A protein surface that mixes charged and nonpolar groups poses a problem of balance. Covering nonpolar atoms releases ordered water, but covering a charge strips away water that a binder must replace with a suitable partner. The target here, an HPt domain-containing protein from Gammaproteobacteria, presented such a surface, with aromatic, aliphatic, acidic and basic side chains set along helices and adjoining loops.

The target sequence was: MSDSTIVGDDEVPKWDIALEGLAKEAHRMKGGALNIDDFHRLALDNKIRFDDIMVTMFELCIHGEWQYIKDSTPVKITRETLDQLYVNARLQEKDLRGFTGEWRPVLRDSVATA

The starting design, a minibinder of 83 residues, was: SRVDKLMRRYFKEMGFSEEEERFIMEALMKNPYYRREYEKLMREAGGLSEEELARRAAKLLHKYIAQLMQKLRKEEGRKRRNQ

Predicted starting complex, target first:
Amino acid sequence: MSDSTIVGDDEVPKWDIALEGLAKEAHRMKGGALNIDDFHRLALDNKIRFDDIMVTMFELCIHGEWQYIKDSTPVKITRETLDQLYVNARLQEKDLRGFTGEWRPVLRDSVATA
Amino acid sequence: SRVDKLMRRYFKEMGFSEEEERFIMEALMKNPYYRREYEKLMREAGGLSEEELARRAAKLLHKYIAQLMQKLRKEEGRKRRNQ
Repeated sequence: MSDSTIVGDDEVPKWDIALEGLAKEAHRMKGGALNIDDFHRLALDNKIRFDDIMVTMFELCIHGEWQYIKDSTPVKITRETLDQLYVNARLQEKDLRGFTGEWRPVLRDSVATA
Repeated sequence: SRVDKLMRRYFKEMGFSEEEERFIMEALMKNPYYRREYEKLMREAGGLSEEELARRAAKLLHKYIAQLMQKLRKEEGRKRRNQ
């Protein structure tokens, strides 16, 4: 009965919420948007896989919870964007070289932190 | 305790059910690395503001829940699809 809250169809998986939590804390500590190097450090510091973090970040962008910005311009991240990165059934760092921009959360969730 | 209250608030704010919270906390309490950090936070709590204690409790939970979920995904076969 209530298992629909565990996994949404096209939503970020509920159990990846902790990965977003790590990214939000990293964003808060840095005081600004996060780039690929920030996500590498996050993975190392927390002993989690880099590709799991990046998949989560792309999913958050697809769902409008975060946005990717390159050259001060928001860049749309779509399902097709993510599918192209899975050339070998995994997301690899070399496939991310074109993603020189930054990720930041969309601010509608920040009201509760005051 | 203050830490325990803040951890329960974390689970509510993150959208976990009480059953999910119980499952996760039972798993984390079996993790000796989590227990050591939890006990350290408990000892330090009296010297921290509510806001800083909430931040530290959330950070502790984010880390160990993310590790737990990574392990559970492997057991459910998601890692096999990434090979």

All structures and binding effects described here were predicted by computation, and none was measured. Each candidate was made from the current lead, the best design up to that point.

The first candidate carried H62V, in helix 4 of the binder. The starting design could not be placed reliably on the target, so the histidine had no assignable contacts. In the H62V variant, the predicted bond with the target was weaker than in the starting design, which remained the current lead. The variant also lacked a dependable pose, leaving no structural explanation.

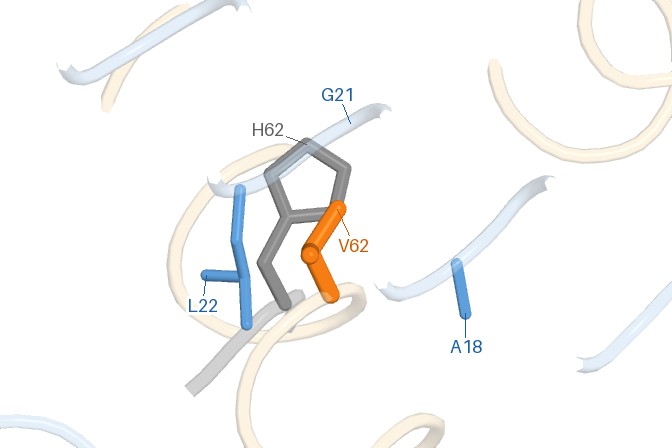
H62V is shown with the old side chain in gray, the new one in orange, and target residues A18, G21 and L22 in blue. In every panel, a dashed line is a polar contact in that particular model; some don't hold up in repeat predictions, and the text doesn't count them.

The replacement Q67Y exchanged a helix 4 glutamine, whose partners were likewise unknown, for an aromatic residue. With Q67Y, the modelled complex seemed more loosely bound. Again no reliable pose emerged to account for the result, and glutamine was retained.

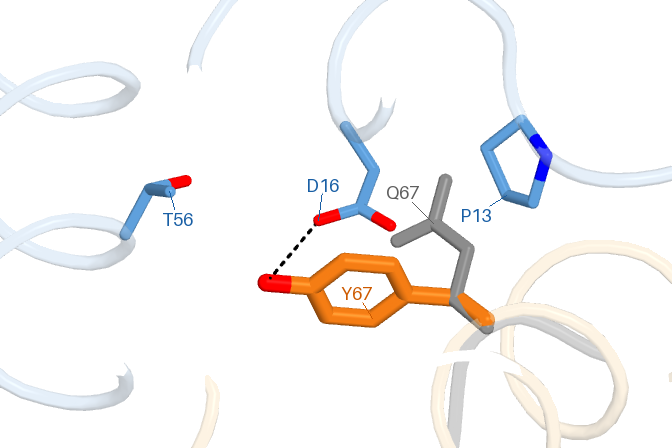
Q67Y is shown near target P13, D16 and T56, with the old binder laid onto the new pose.

K59L removed a positive charge from helix 4, at another position without defined contacts. The computed verdict was an improved binder, and this candidate became the current lead. The binder now adopted a credible pose, with L59 resting against target E25. Glutamate has methylene groups beneath its carboxylate, and these may have offered leucine a small nonpolar surface.

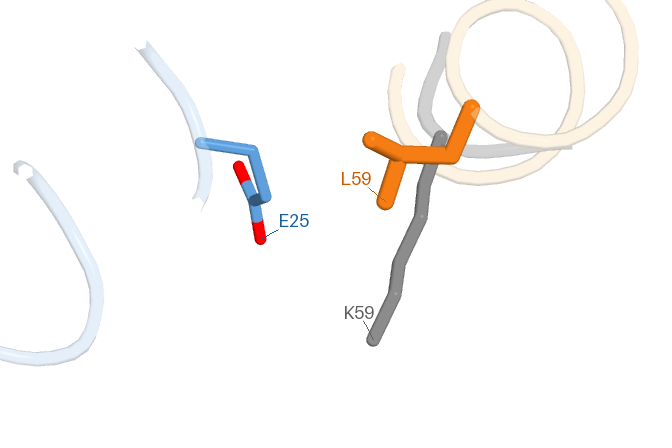
K59L is shown beside target E25.

The next candidate combined L59N and R80K, both in helix 4. L59 had lain against target E25, while R80 had only grazed target D52 and Y86. In this variant, the predicted bond was about as strong as in the current lead, and neither replacement was kept. The pose shifted, N59 both touched and hydrogen-bonded to E25, binder R55 also reached E25, and K80 had no lasting partner. A neutral polar residue thus appeared acceptable at position 59, although the two effects could not be separated.

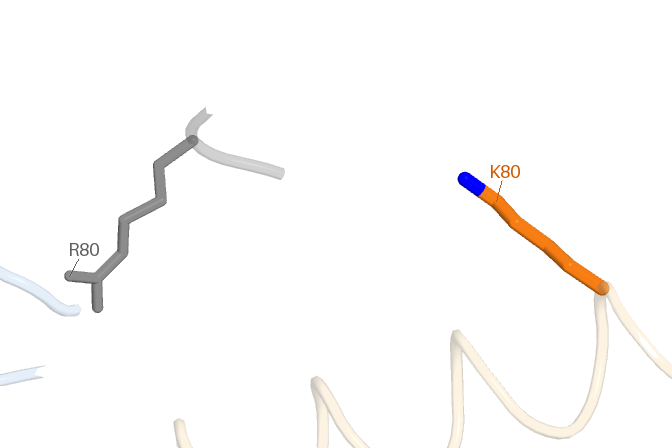
R80K is shown with the old binder laid onto the new pose and no target residue close enough to draw.

K74D reversed the charge of a helix 4 residue that had made no consistent contact with the target. With K74D, the modelled complex seemed more tightly bound, and the replacement joined K59L in the current lead. In an altered pose, D74 formed a salt bridge with target R49, while also approaching the negative charge of target D52. The attraction presumably outweighed the repulsion.

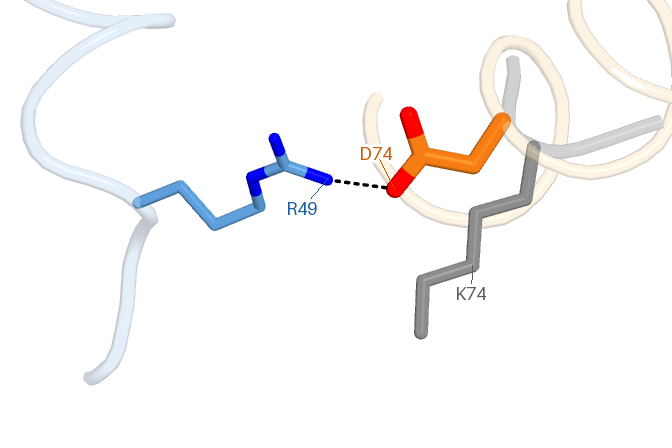
K74D is shown beside target R49, with the old binder laid onto the new pose.

M14N in helix 1 and K63R in helix 4 were introduced together. Binder M14 had touched target I17, and binder K63 had touched target N46. The prediction was an improved binder, and both replacements were carried forward. N14 stayed against I17, R63 added a hydrogen bond to its contact with N46, and binder H62 gained a contact with target A18. Arginine's guanidinium group is a good donor to an amide oxygen, but this comparison alone could not assign the gain to either replacement.

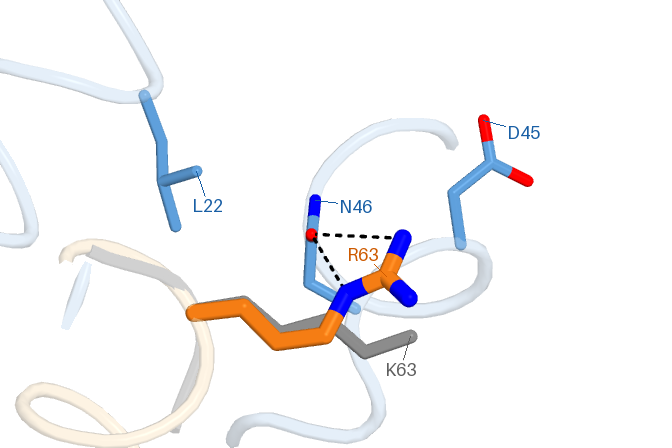
K63R is shown with target L22, D45 and N46.

R63A cut that arginine, which had packed against and hydrogen-bonded to target N46, back to a methyl group. In the R63A variant, the computed bond with the target was weaker than in the current lead. The binder moved, and A63 only brushed target L22 and N46. Arginine was retained, its advantage probably lying in its reach, its hydrogen bond or both.

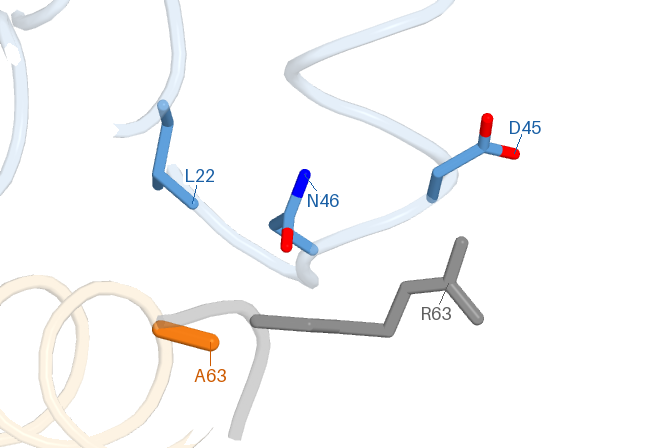
R63A is shown with target L22, D45 and N46.

M69I altered a helix 4 methionine that had rested on target W15. With M69I, the modelled complex seemed far more loosely bound, so methionine stayed. The variant could no longer be placed with confidence. Although the two residues are similar in size and both nonpolar, isoleucine branches at its beta carbon, and it may have been unable to follow the indole surface as a flexible methionine could.

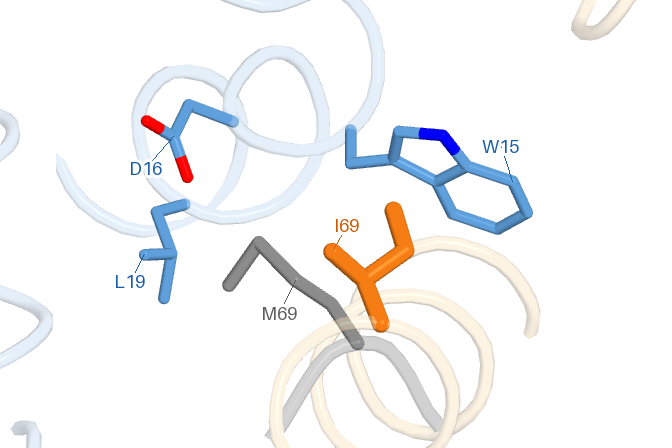
M69I is shown near target W15, D16 and L19, with the variant laid onto the earlier design's pose.

F23Y added a hydroxyl group to a ring in helix 2 that had also contacted target W15. The computed verdict was an equivalent binder, and the current lead kept F23. In a shifted pose, Y23 lay against target I6 instead. One packing contact may simply have compensated for the other.

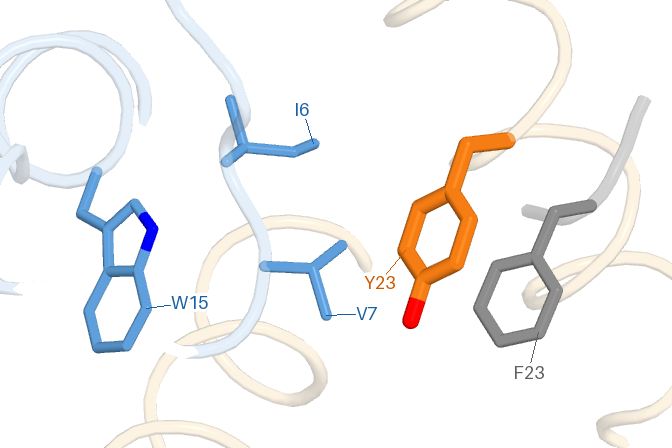
F23Y is shown with target I6, V7 and W15.

F16H changed a loop residue of the binder whose ring had lain against target K14. In the F16H variant, the predicted bond was far weaker than in the current lead, and the replacement was discarded. No trustworthy pose remained. Lysine carries its charge at the end of a hydrocarbon stalk, which a nonpolar phenyl ring probably covered better than the smaller, more polar imidazole.

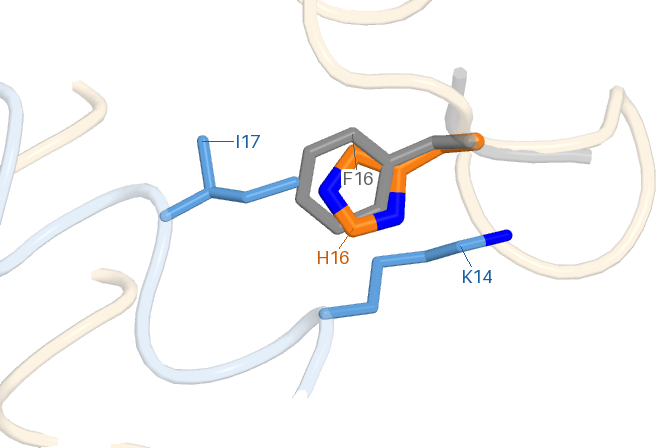
F16H is shown near target K14 and I17, with the variant laid onto the earlier design's pose.

H62T revisited the helix 4 histidine, which in the current lead sat against target A18, G21 and L22. With H62T, the modelled complex seemed much more loosely bound, and histidine was kept. The variant had no well-defined position on the target. Alanine and glycine leave a shallow hollow on a helix surface, and the short, beta-branched threonine may have fitted it poorly while also favoring the binder's helix less.

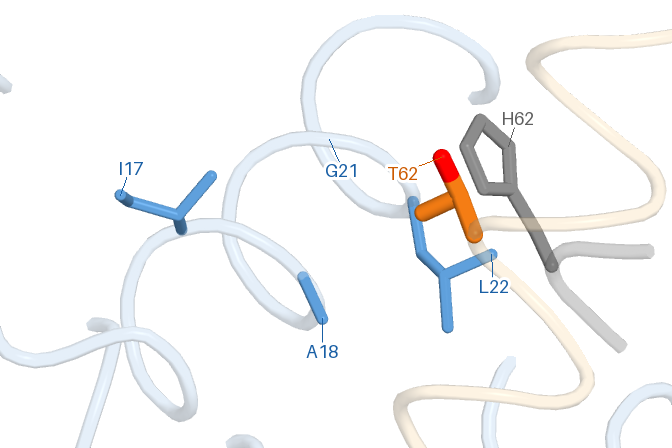
H62T is shown with target I17, A18, G21 and L22.

H62S put a small polar side chain in place of the same ring, over target A18, G21 and L22. The prediction was an impaired binder, which was set aside. The pose changed, and S62 touched A18 and L22 but not G21. Serine was probably too short to reach the glycine, which has no side chain to extend toward it.

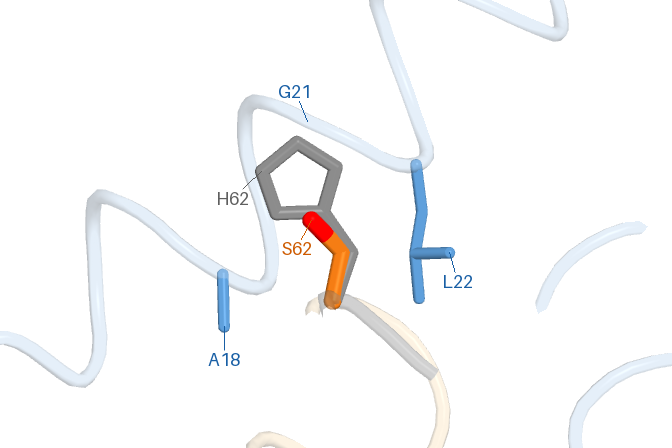
H62S is shown near target A18, G21 and L22, with the old binder laid onto the new pose.

H62L offered the histidine's partners, target A18, G21 and L22, a nonpolar side chain of comparable bulk. In the H62L variant, the computed bond was far weaker than in the current lead, which was unchanged. L62 touched the same residues from a shifted pose, so the contacts did not explain the loss. Possibly a forked aliphatic group could not sit as a flat, polar ring did.

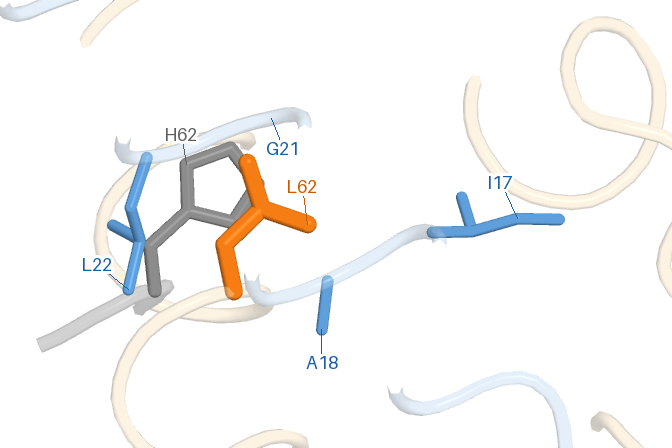
H62L is shown with target I17, A18, G21 and L22.

Another candidate paired H62A with R63K. The histidine had covered target A18, G21 and L22, and the arginine had hydrogen-bonded to target N46. With both replacements, the modelled complex seemed more loosely bound, and neither was adopted. In the repositioned binder, A62 retained A18 and L22 but lost G21, while K63 touched N46 without a hydrogen bond. Either loss could have contributed.

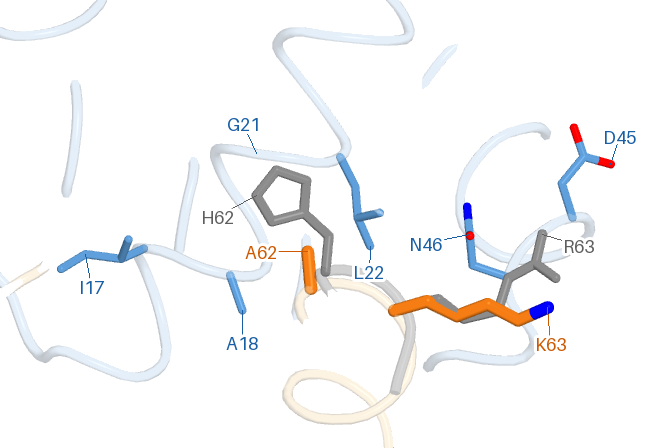
H62A and R63K are shown with target I17, A18, G21, L22, D45 and N46.

R63M substituted a long, uncharged side chain for the arginine that had lain along target N46 and hydrogen-bonded to it. The computed verdict was an impaired binder, so R63 remained. The pose shifted, and M63 still touched N46 but formed no hydrogen bond. Together with the alanine and lysine variants, this suggested that length alone was insufficient and that the guanidinium group mattered.

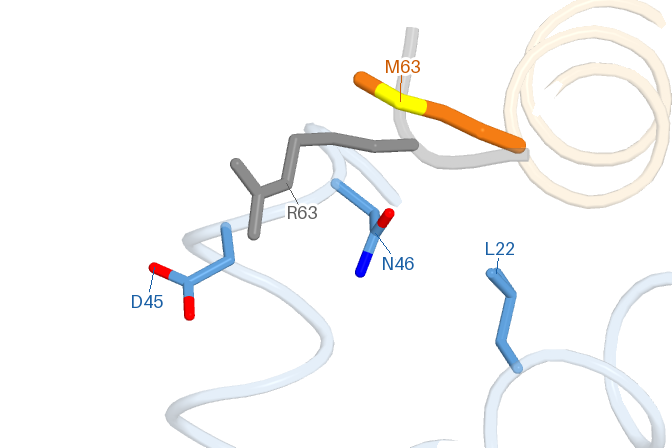
R63M is shown with target L22, D45 and N46.

L59K restored the original lysine where leucine had rested against target E25. In the L59K variant, the predicted bond was weaker than in the current lead, and leucine was retained. Despite their opposite charges, K59 scarcely met E25, and binder H62 lost its contact with target A18. Lysine may have preferred to stay solvated, whereas the uncharged leucine and asparagine had both settled against the glutamate.

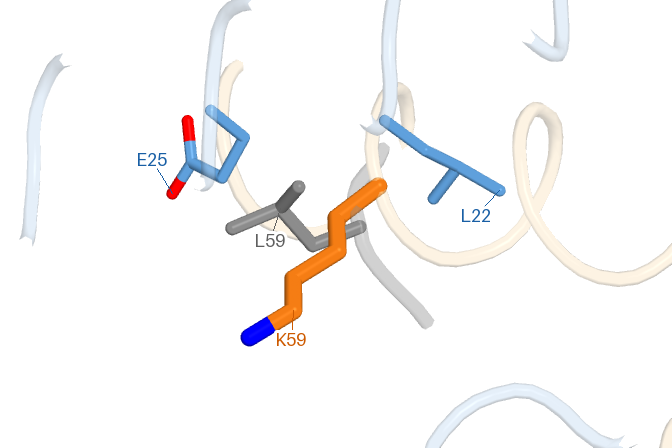
L59K is shown with target L22 and E25.

H62F exchanged the imidazole lying on target A18, G21 and L22 for a phenyl ring. With H62F, the modelled complex seemed less tightly bound, and the current lead stood. F62 kept the same partners in an altered pose, so the contacts alone gave no reason. Since smaller, branched and larger residues had all fared worse, the site probably favored histidine's particular combination of size, flatness and polarity.

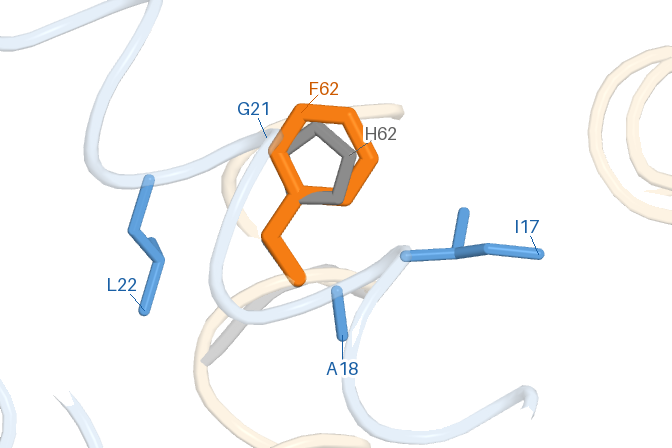
H62F is shown with target I17, A18, G21 and L22.

R73Y replaced a helix 4 arginine that had formed salt bridges with target D16 and D52. The prediction was an improved binder, which became the current lead. The salt bridges were gone, the pose shifted, and both Y73 and binder Q70 now lay against target W15. Exposed salt bridges often yield little net energy because their charges are already well hydrated, so covering more of the tryptophan was plausibly the better exchange.

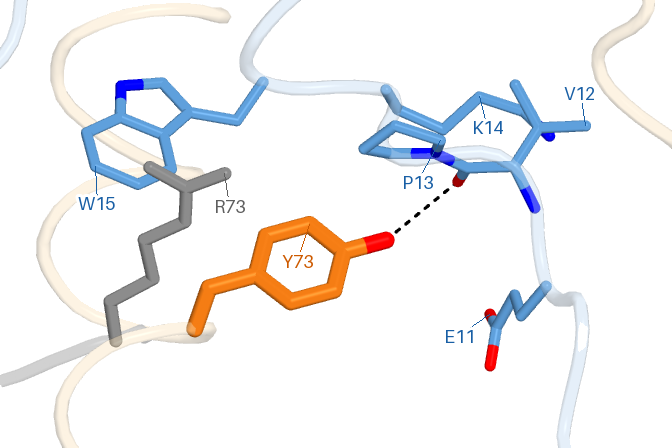
R73Y is shown near target E11, V12, P13, K14 and W15, with the old binder laid onto the new pose.

F16R placed arginine in the binder loop where phenylalanine had rested on target K14. In the F16R variant, the computed bond was far weaker than in the current lead, and phenylalanine was kept. The binder no longer had a reliable pose. As with histidine, the loss of a nonpolar ring was a likely cause, perhaps compounded here by a positive charge near the lysine.

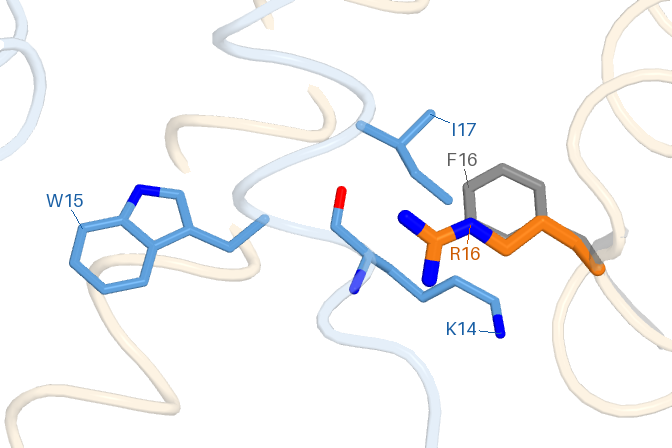
F16R is shown near target K14, W15 and I17, with the variant laid onto the earlier design's pose.

The best design of the series carried M14N, K59L, K63R, R73Y and K74D. It was predicted to bind far better than the starting design, and its interface was modelled with confidence.

Its sequence was: SRVDKLMRRYFKENGFSEEEERFIMEALMKNPYYRREYEKLMREAGGLSEEELARRAALLLHRYIAQLMQKLYDEEGRKRRNQ

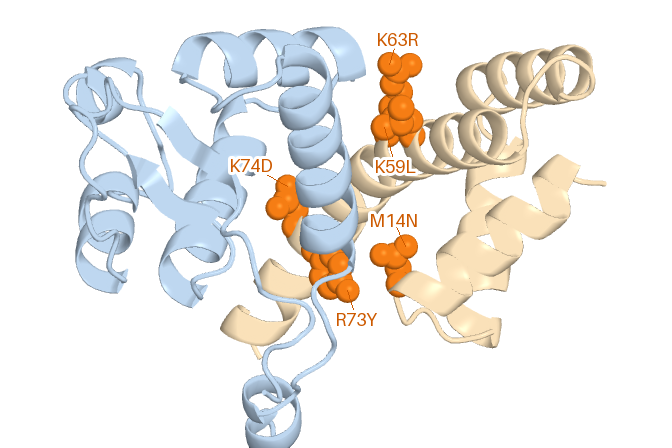
The whole final complex is shown with the target in pale blue, the binder in pale orange, and the side chains that differ from the start as orange spheres.

In this design, helix 4 carried most of the interface. Binder L59 met target E25, H62 covered target G21 and L22, and I65 and A66 rested on target A18 and L19, respectively. Binder R63 hydrogen-bonded to target N46, and Q67 to the backbone of the same residue, while M69, Q70 and Y73 gathered around target W15. Salt bridges flanked this stretch, from binder R55 to target E25 and from binder D74 to target R49. Outside the helix, binder N14 touched target I17, while binder F16 packed against target K14 and binder E20 paired with its charge.

The predictions therefore favored a binder that covered target W15 with a flexible methionine at position 69 and a tyrosine at 73, and that laid a nonpolar ring at 16 against target K14. They also favored histidine at 62, a hydrogen-bonding arginine at 63, an acidic residue at 74 and an uncharged residue such as leucine at 59, while position 23 accepted either phenylalanine or tyrosine. They disfavored lysine at 59, alanine or methionine at 63 and, in the starting design, tyrosine at 67. The choices most to be avoided, judging by predicted binding, were isoleucine at 69, histidine or arginine at 16, and threonine or leucine at 62.